The target is an ASCH domain protein: MAMRHELKTVNPWFTDIIEGRRDFDVRKNDRGYSVGDLLVLREWTGSNYTARKVEKVVKYILRGEDFSEGVKPGYVVLGF

Starting antibody Fv, numbered sequentially along each chain: VH: QVQLQQSGAELVKPGASVKLSCKASGYTSTDPFSYWVKQRPGQGLEWIGEIDTDSDQPNFNEKFKSKATLTVDKSSSTAYMQLSSLTSEDSAVYYCTRGVPFAYWGQGTLVTVSA VL: DIQMTQSPASLSVSVGETVTITCRASENDNFIRAWYQQKQGKSPQLLVYAADILQDGVPSRFSGSGSGTQYSLKINSLQSEDFGSYYCQHSFWLPETFGGGTKLEIK

Modelled complex:
Amino acid sequence: MAMRHELKTVNPWFTDIIEGRRDFDVRKNDRGYSVGDLLVLREWTGSNYTARKVEKVVKYILRGEDFSEGVKPGYVVLGF
Amino acid sequence: QVQLQQSGAELVKPGASVKLSCKASGYTSTDPFSYWVKQRPGQGLEWIGEIDTDSDQPNFNEKFKSKATLTVDKSSSTAYMQLSSLTSEDSAVYYCTRGVPFAYWGQGTLVTVSA
Amino acid sequence: DIQMTQSPASLSVSVGETVTITCRASENDNFIRAWYQQKQGKSPQLLVYAADILQDGVPSRFSGSGSGTQYSLKINSLQSEDFGSYYCQHSFWLPETFGGGTKLEIK
Repeated sequence: MAMRHELKTVNPWFTDIIEGRRDFDVRKNDRGYSVGDLLVLREWTGSNYTARKVEKVVKYILRGEDFSEGVKPGYVVLGF
Repeated sequence: QVQLQQSGAELVKPGASVKLSCKASGYTSTDPFSYWVKQRPGQGLEWIGEIDTDSDQPNFNEKFKSKATLTVDKSSSTAYMQLSSLTSEDSAVYYCTRGVPFAYWGQGTLVTVSA
Repeated sequence: DIQMTQSPASLSVSVGETVTITCRASENDNFIRAWYQQKQGKSPQLLVYAADILQDGVPSRFSGSGSGTQYSLKINSLQSEDFGSYYCQHSFWLPETFGGGTKLEIK
């Protein structure tokens, strides 16, 4: 079963994602992401959720452990 | 296994208020919002609003903003919806849901407003 | 608000037939798209999310497709347990919106 992950996403990254300029997200690997997982990205002001949210399916994962020169170990780049 | 257990059916008079409850068990907070949906007999689904169970901040469908009040009791994992100034248009089944999209649904609470 | 147009409103078909239900949104947003099944007297149940991903436990005869303003639910080789009402959902801004529903009846 694909996992569902709710993620706080701040601007300008949230806006870049919904407008199609940003097809990835970089974050700490605190949840064990897998290809096929659903990301529910909720726009976050730093204090509150707004009304905006979007779903993205993880297509690709670059793990910091596999490319430590470019991505800090313990972090992932989630492509969608 | 996630369960949303809603309070029992209500028979109420016009002008009264009713408070519905929805207790969650087995839900591990992948989405902190609790949602409410209305369905009148033989009709479709209508979103009423949502409440962030962490901050207690609600958002409403404008149609229901003056009709519904949403609260949450974090210690009991129970969300509440109060419907005020009831009319026959408020006779419906009311569902609580959790998840995005709505993955988990309560069994529904029938509210009947009868003179 | 996003307007959802779901068609057909009702459909009378026989077991074993293939059914397609469509949903059109008033705006071309690719955010949250889901399909729900509601059997008579029961709560709705999620069938499809992210336009084309089946919820766990949903038979493979169900499939979702589409992008942009139009998406569809297809039921291949309809079974007797598939009769009931079907609703699409499109969500991005408040309010959340549902299609008007499709009642699927035995011919």

All structures and binding changes here come from computational assessment of predicted interfaces, not from measurement.

## Candidate 1

If heavy V100S and light I32V are made, binding is likely to be better. Heavy S100 still lies against target V40, gives up packing on K53, and adds hydrogen bonds to E55 and, through its backbone, R4. Light V32 keeps target E55 but leaves K53. A small hydroxyl plausibly suits this charged patch, though neither edit is isolated. Both enter the template, the best design so far.

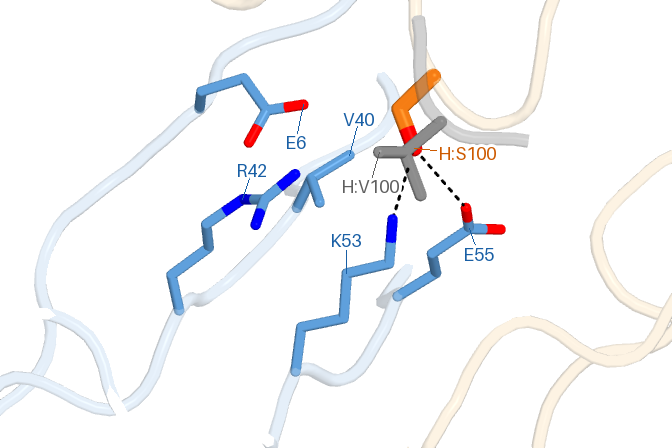
Heavy V100S, with the old side chain gray, the new one orange, and target E6, V40, R42, K53 and E55 blue. Here and below, any dashes link polar atoms that lie close in one sampled model; only those that persist from model to model count as bonds in the text.

## Candidate 2

Heavy Y104I with light D56F has an unfavorable predicted effect on binding. Light F56 settles against target M1, which the aspartate only grazes, while heavy I104 loses the tyrosine's faint contact there. Hydrogen bonds to target R4 and Y49 disappear elsewhere, perhaps outweighing the new packing. The template stays.

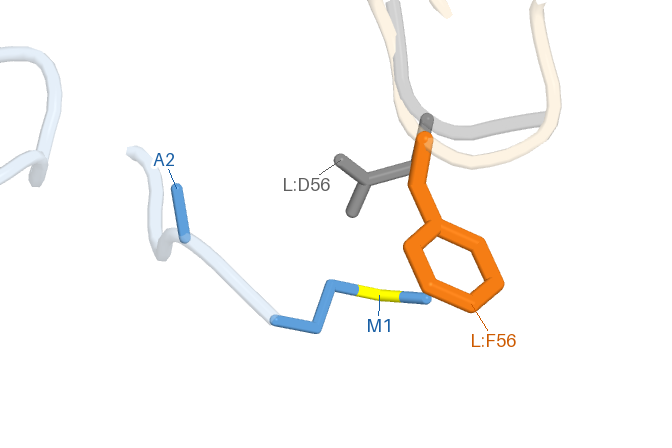
Light D56F beside target M1 and A2.

## Candidate 3

Here the edit is light N30Y, and the result is predicted to bind more tightly than the template. The asparagine has no stable partner, whereas the tyrosine rests on target helix residues I18 and E19. The larger ring probably bridges a gap and covers part of the hydrophobic isoleucine. This edit is carried forward.

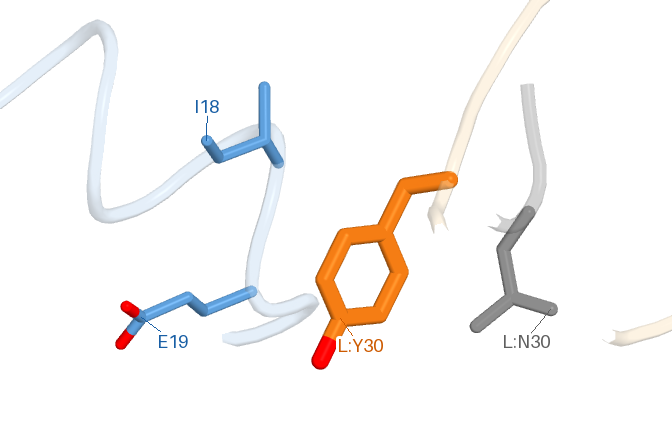
Light N30Y beside target I18 and E19.

## Candidate 4

Heavy A103D plus light E96D: probably a large impairment. No reliable complex emerges, so only the old contacts are known. Heavy A103 skims target R4, and light E96 forms a salt bridge with target K53. A shorter acid might not reach that lysine. Neither edit is kept.

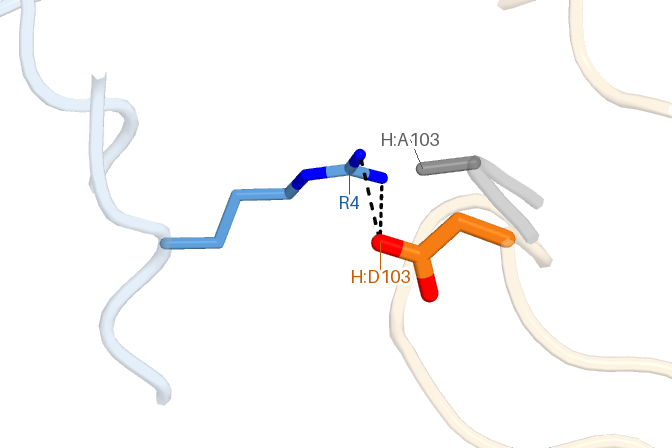
Heavy A103D near target R4.

## Candidate 5

With heavy P32L, binding is likely to be far poorer. The proline sits against target E6, while the leucine variant cannot be placed with confidence. Proline restricts the backbone, so a bulkier, flexible replacement may disturb the shape of CDR-H1. The template keeps proline.

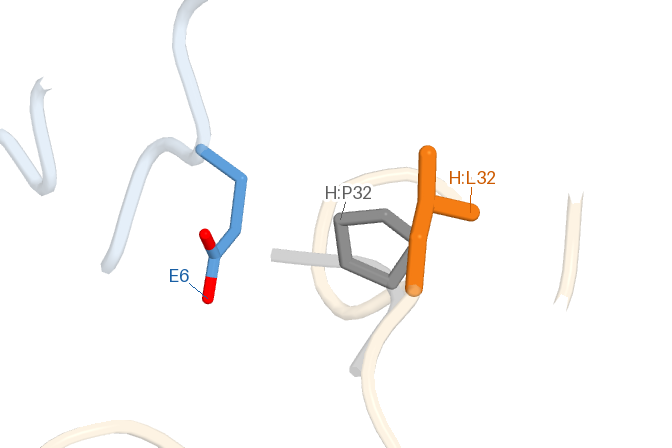
Heavy P32L near target E6.

## Candidate 6

For heavy F33W, light Q55S and light W93M, the computed effect on binding is favorable. Heavy W33 preserves the packing on target R42 and Y49 and adds a hydrogen bond to E6, something an indole NH allows and phenylalanine's ring does not.

Light S55 surrenders a hydrogen bond to target R4, and light M93 only brushes target A51 and R52, where tryptophan packs. That makes heavy W33 a tempting explanation, but the three are tested, and kept, together.

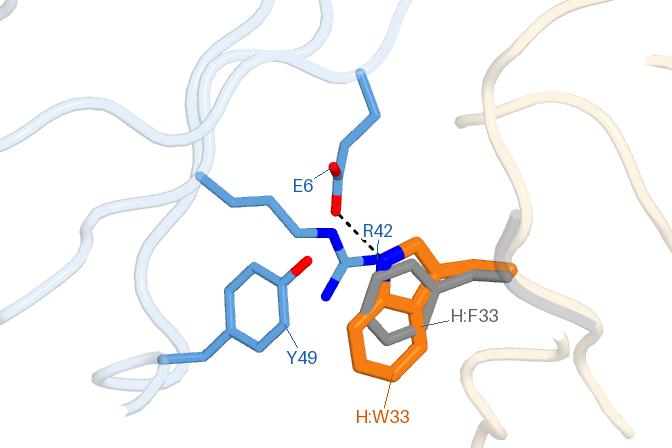
Heavy F33W with target E6, R42 and Y49.

## Candidate 7

This candidate carries light S91G and F92G, and is modelled as a looser binder than the template. Light G92 retains the backbone hydrogen bond to target K53 but loses the ring's packing on I18, R52 and V54. Light S91 has only marginal contacts to lose. Less buried surface and a floppier loop could both contribute, and the pair is dropped.

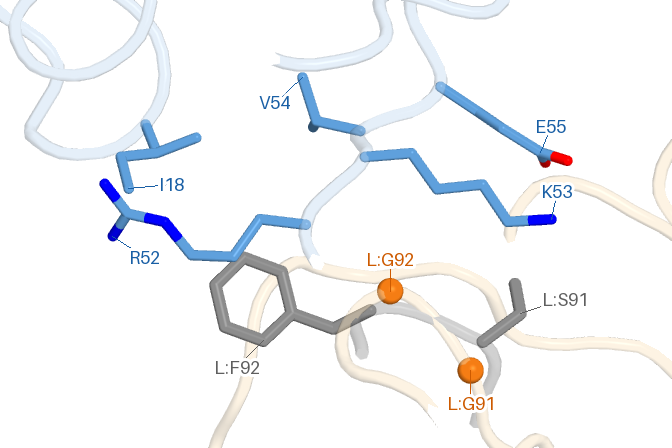
Light S91G and F92G with target I18, R52, K53, V54 and E55.

## Candidate 8

Heavy A103I, light S55V and light L94Y: a probable major setback. Heavy I103 makes fuller contact with target R4, while the light edits leave their contacts much the same. Meanwhile heavy S29 and T30 lose hydrogen bonds to target R4 and H5, and heavy D31 approaches the like-charged target E6. A displaced CDR-H1 may contribute. The template is unchanged.

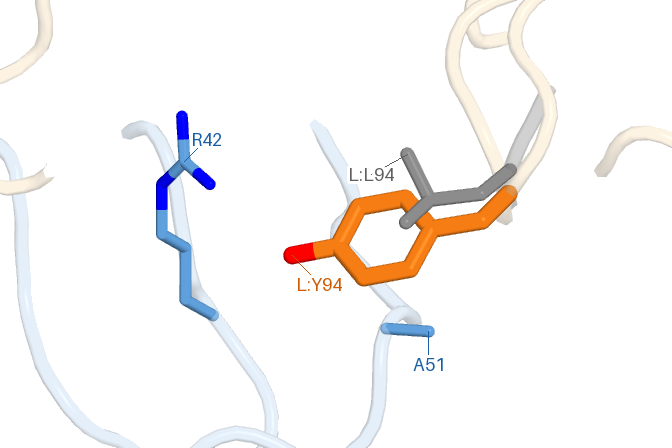
Light L94Y with target R42 and A51.

## Candidate 9

If heavy T30I, heavy G99N and light F92D go in, binding is expected to be much poorer. The model finds no dependable arrangement. In the template, heavy T30 hydrogen-bonds to target R4, H5 and R31, and the heavy G99 backbone to target R4. Removing a hydroxyl, crowding a glycine site and replacing light F92's ring with a charge could each hurt. None is retained.

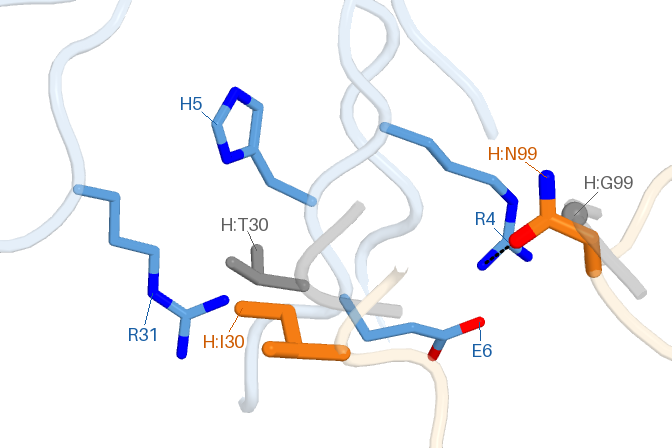
Heavy T30I and G99N with target R4, H5, E6 and R31.

## Candidate 10

The predicted effect of heavy P101N with Y104F is strongly unfavorable. Heavy P101 lightly touches target R4 and E55, and heavy Y104 leans on target M1. The variant has no trustworthy placement, and those modest contacts do not explain why. The template stands.

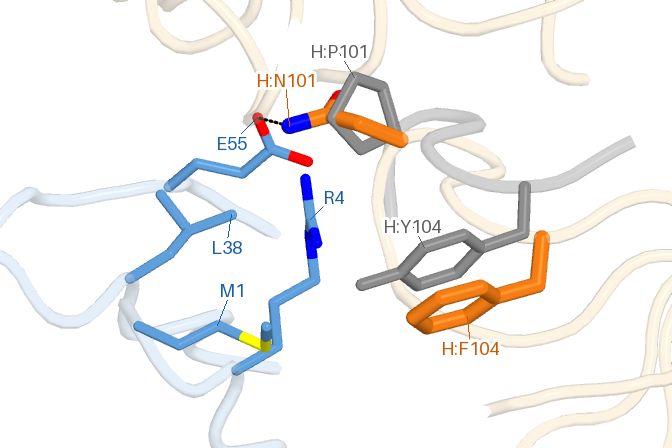
Heavy P101N and Y104F with target M1, R4, L38 and E55.

## Candidate 11

Under evaluation are heavy G99L, light S91M and light F92L, which give a far looser predicted binder. No convincing complex forms. Two small residues near the target become bulky, which may crowd the interface, and leucine may cover target I18, R52 and V54 less well than phenylalanine. All are discarded.

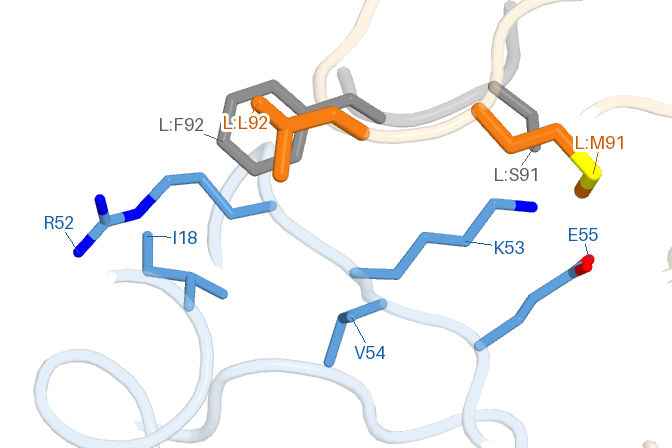
Light S91M and F92L with target I18, R52, K53, V54 and E55.

## Candidate 12

Light S55D and F92G on this target: probable impairment. Light D55 merely trades a glancing contact with target M1 for one with R4. Light G92 again keeps its backbone bond and sheds its packing. Two losses sharing this edit suggest that the ring matters, and the template keeps both original residues.

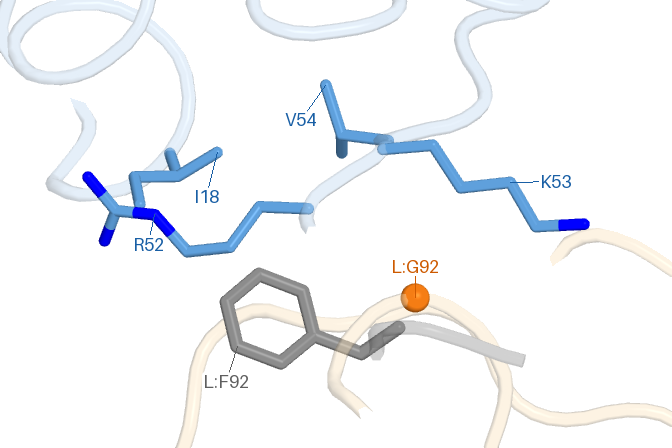
Light F92G with target I18, R52, K53 and V54.

## Candidate 13

Make heavy G99L, light D56R and light S91D, and binding is likely to be far poorer. The new contacts cannot be modelled reliably. Light D56's hydrogen bond to the target M1 backbone is at risk, and light D91 could repel target E55. Every candidate replacing heavy G99 fares badly, though none does so alone. Nothing carries forward.

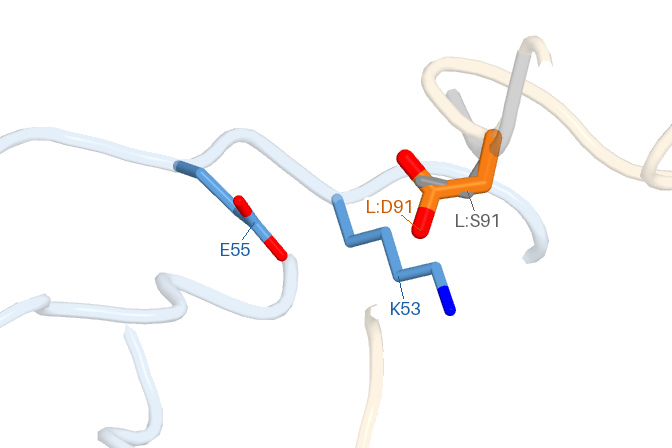
Light S91D near target K53 and E55.

## Candidate 14

Heavy D52N with light I53Y has a favorable computed effect on binding. Heavy N52 turns a passing contact with target Y49 into a hydrogen bond, and light Y53 covers target V57 as isoleucine does. Backbone bonds also return between heavy T30 and target E6, and between light L94 and target A51, suggesting better seating overall. Both edits join the template.

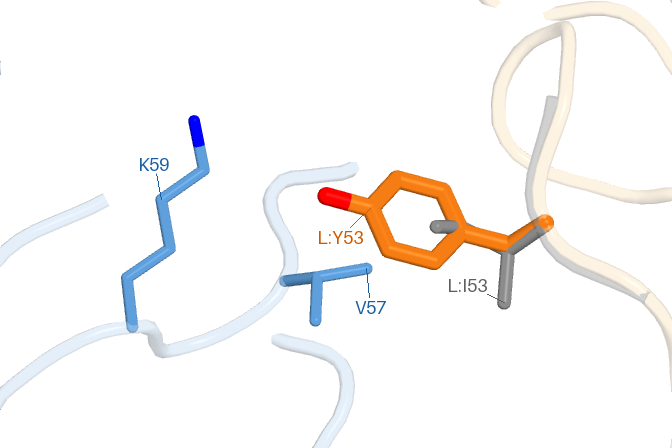
Light I53Y beside target V57 and K59.

## Candidate 15

The edits here are heavy P101S and A103D, and the result is expected to bind far more loosely. Heavy S101 replaces packing on target E55 with hydrogen bonds to R4 and E55, and heavy D103 gains a salt bridge to target R4. However, heavy S29 and T30 lose their hold on that arginine, and heavy D31 nears target E6. The local gains may come at CDR-H1's expense, and neither edit is kept.

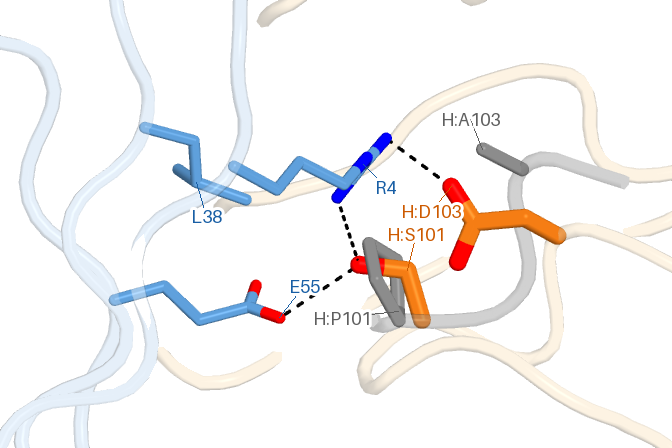
Heavy P101S and A103D with target R4, L38 and E55.

## Candidate 16

Heavy Q57E, heavy A103D and light M93I: probably a wash. Heavy 57 has no lasting contact either way, light I93 adds target A51 to its packing on R52, and heavy D103 pairs with target R4. Lost contacts from heavy S29 and T30 may cancel those gains. Heavy A103D is therefore tolerated in at least one context, but the template stays.

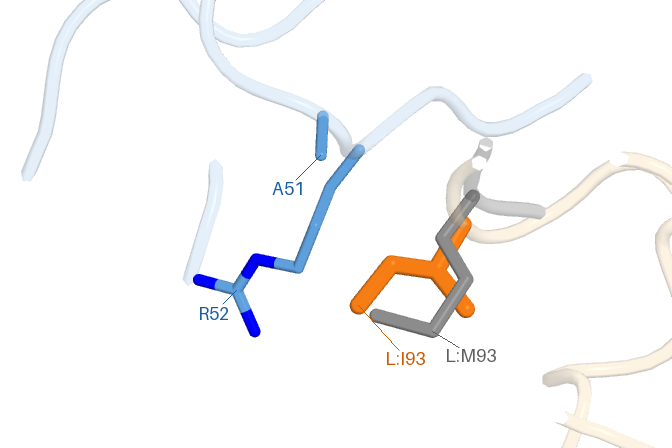
Light M93I beside target A51 and R52.

## What the predictions favor

The overall best is candidate 14, predicted to bind far better than the start. It carries heavy F33W, D52N and V100S, and light N30Y, I32V, I53Y, Q55S and W93M.

Final sequence: VH: QVQLQQSGAELVKPGASVKLSCKASGYTSTDPWSYWVKQRPGQGLEWIGEINTDSDQPNFNEKFKSKATLTVDKSSSTAYMQLSSLTSEDSAVYYCTRGSPFAYWGQGTLVTVSA VL: DIQMTQSPASLSVSVGETVTITCRASENDYFVRAWYQQKQGKSPQLLVYAADYLSDGVPSRFSGSGSGTQYSLKINSLQSEDFGSYYCQHSFMLPETFGGGTKLEIK

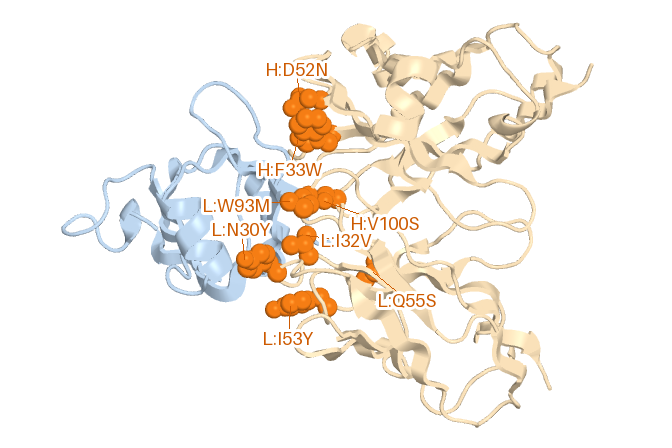
The final complex, target pale blue and binder pale orange, with side chains that differ from the start as orange spheres.

On the heavy chain, the predictions favor S29 through P32 lying along target R4 to E6, with the proline intact. They also favor an aromatic hydrogen-bond donor at heavy 33, an amide at 52 and a small hydroxyl at 100, though each arrives with other edits. Heavy Y35 and E50 hold target R42.

On the light chain, they favor aromatics at 30 and 92 around target I18, hydrophobic cover for target V54 and V57 from light 32 and 53, and glutamate at light 96 for target K53.

The clearest edit to avoid is heavy P32L. Combined edits also argue against enlarging heavy G99, replacing heavy P101 or stripping the ring from light F92. Extra contacts to target R4 bring no predicted benefit when CDR-H1 loses its own.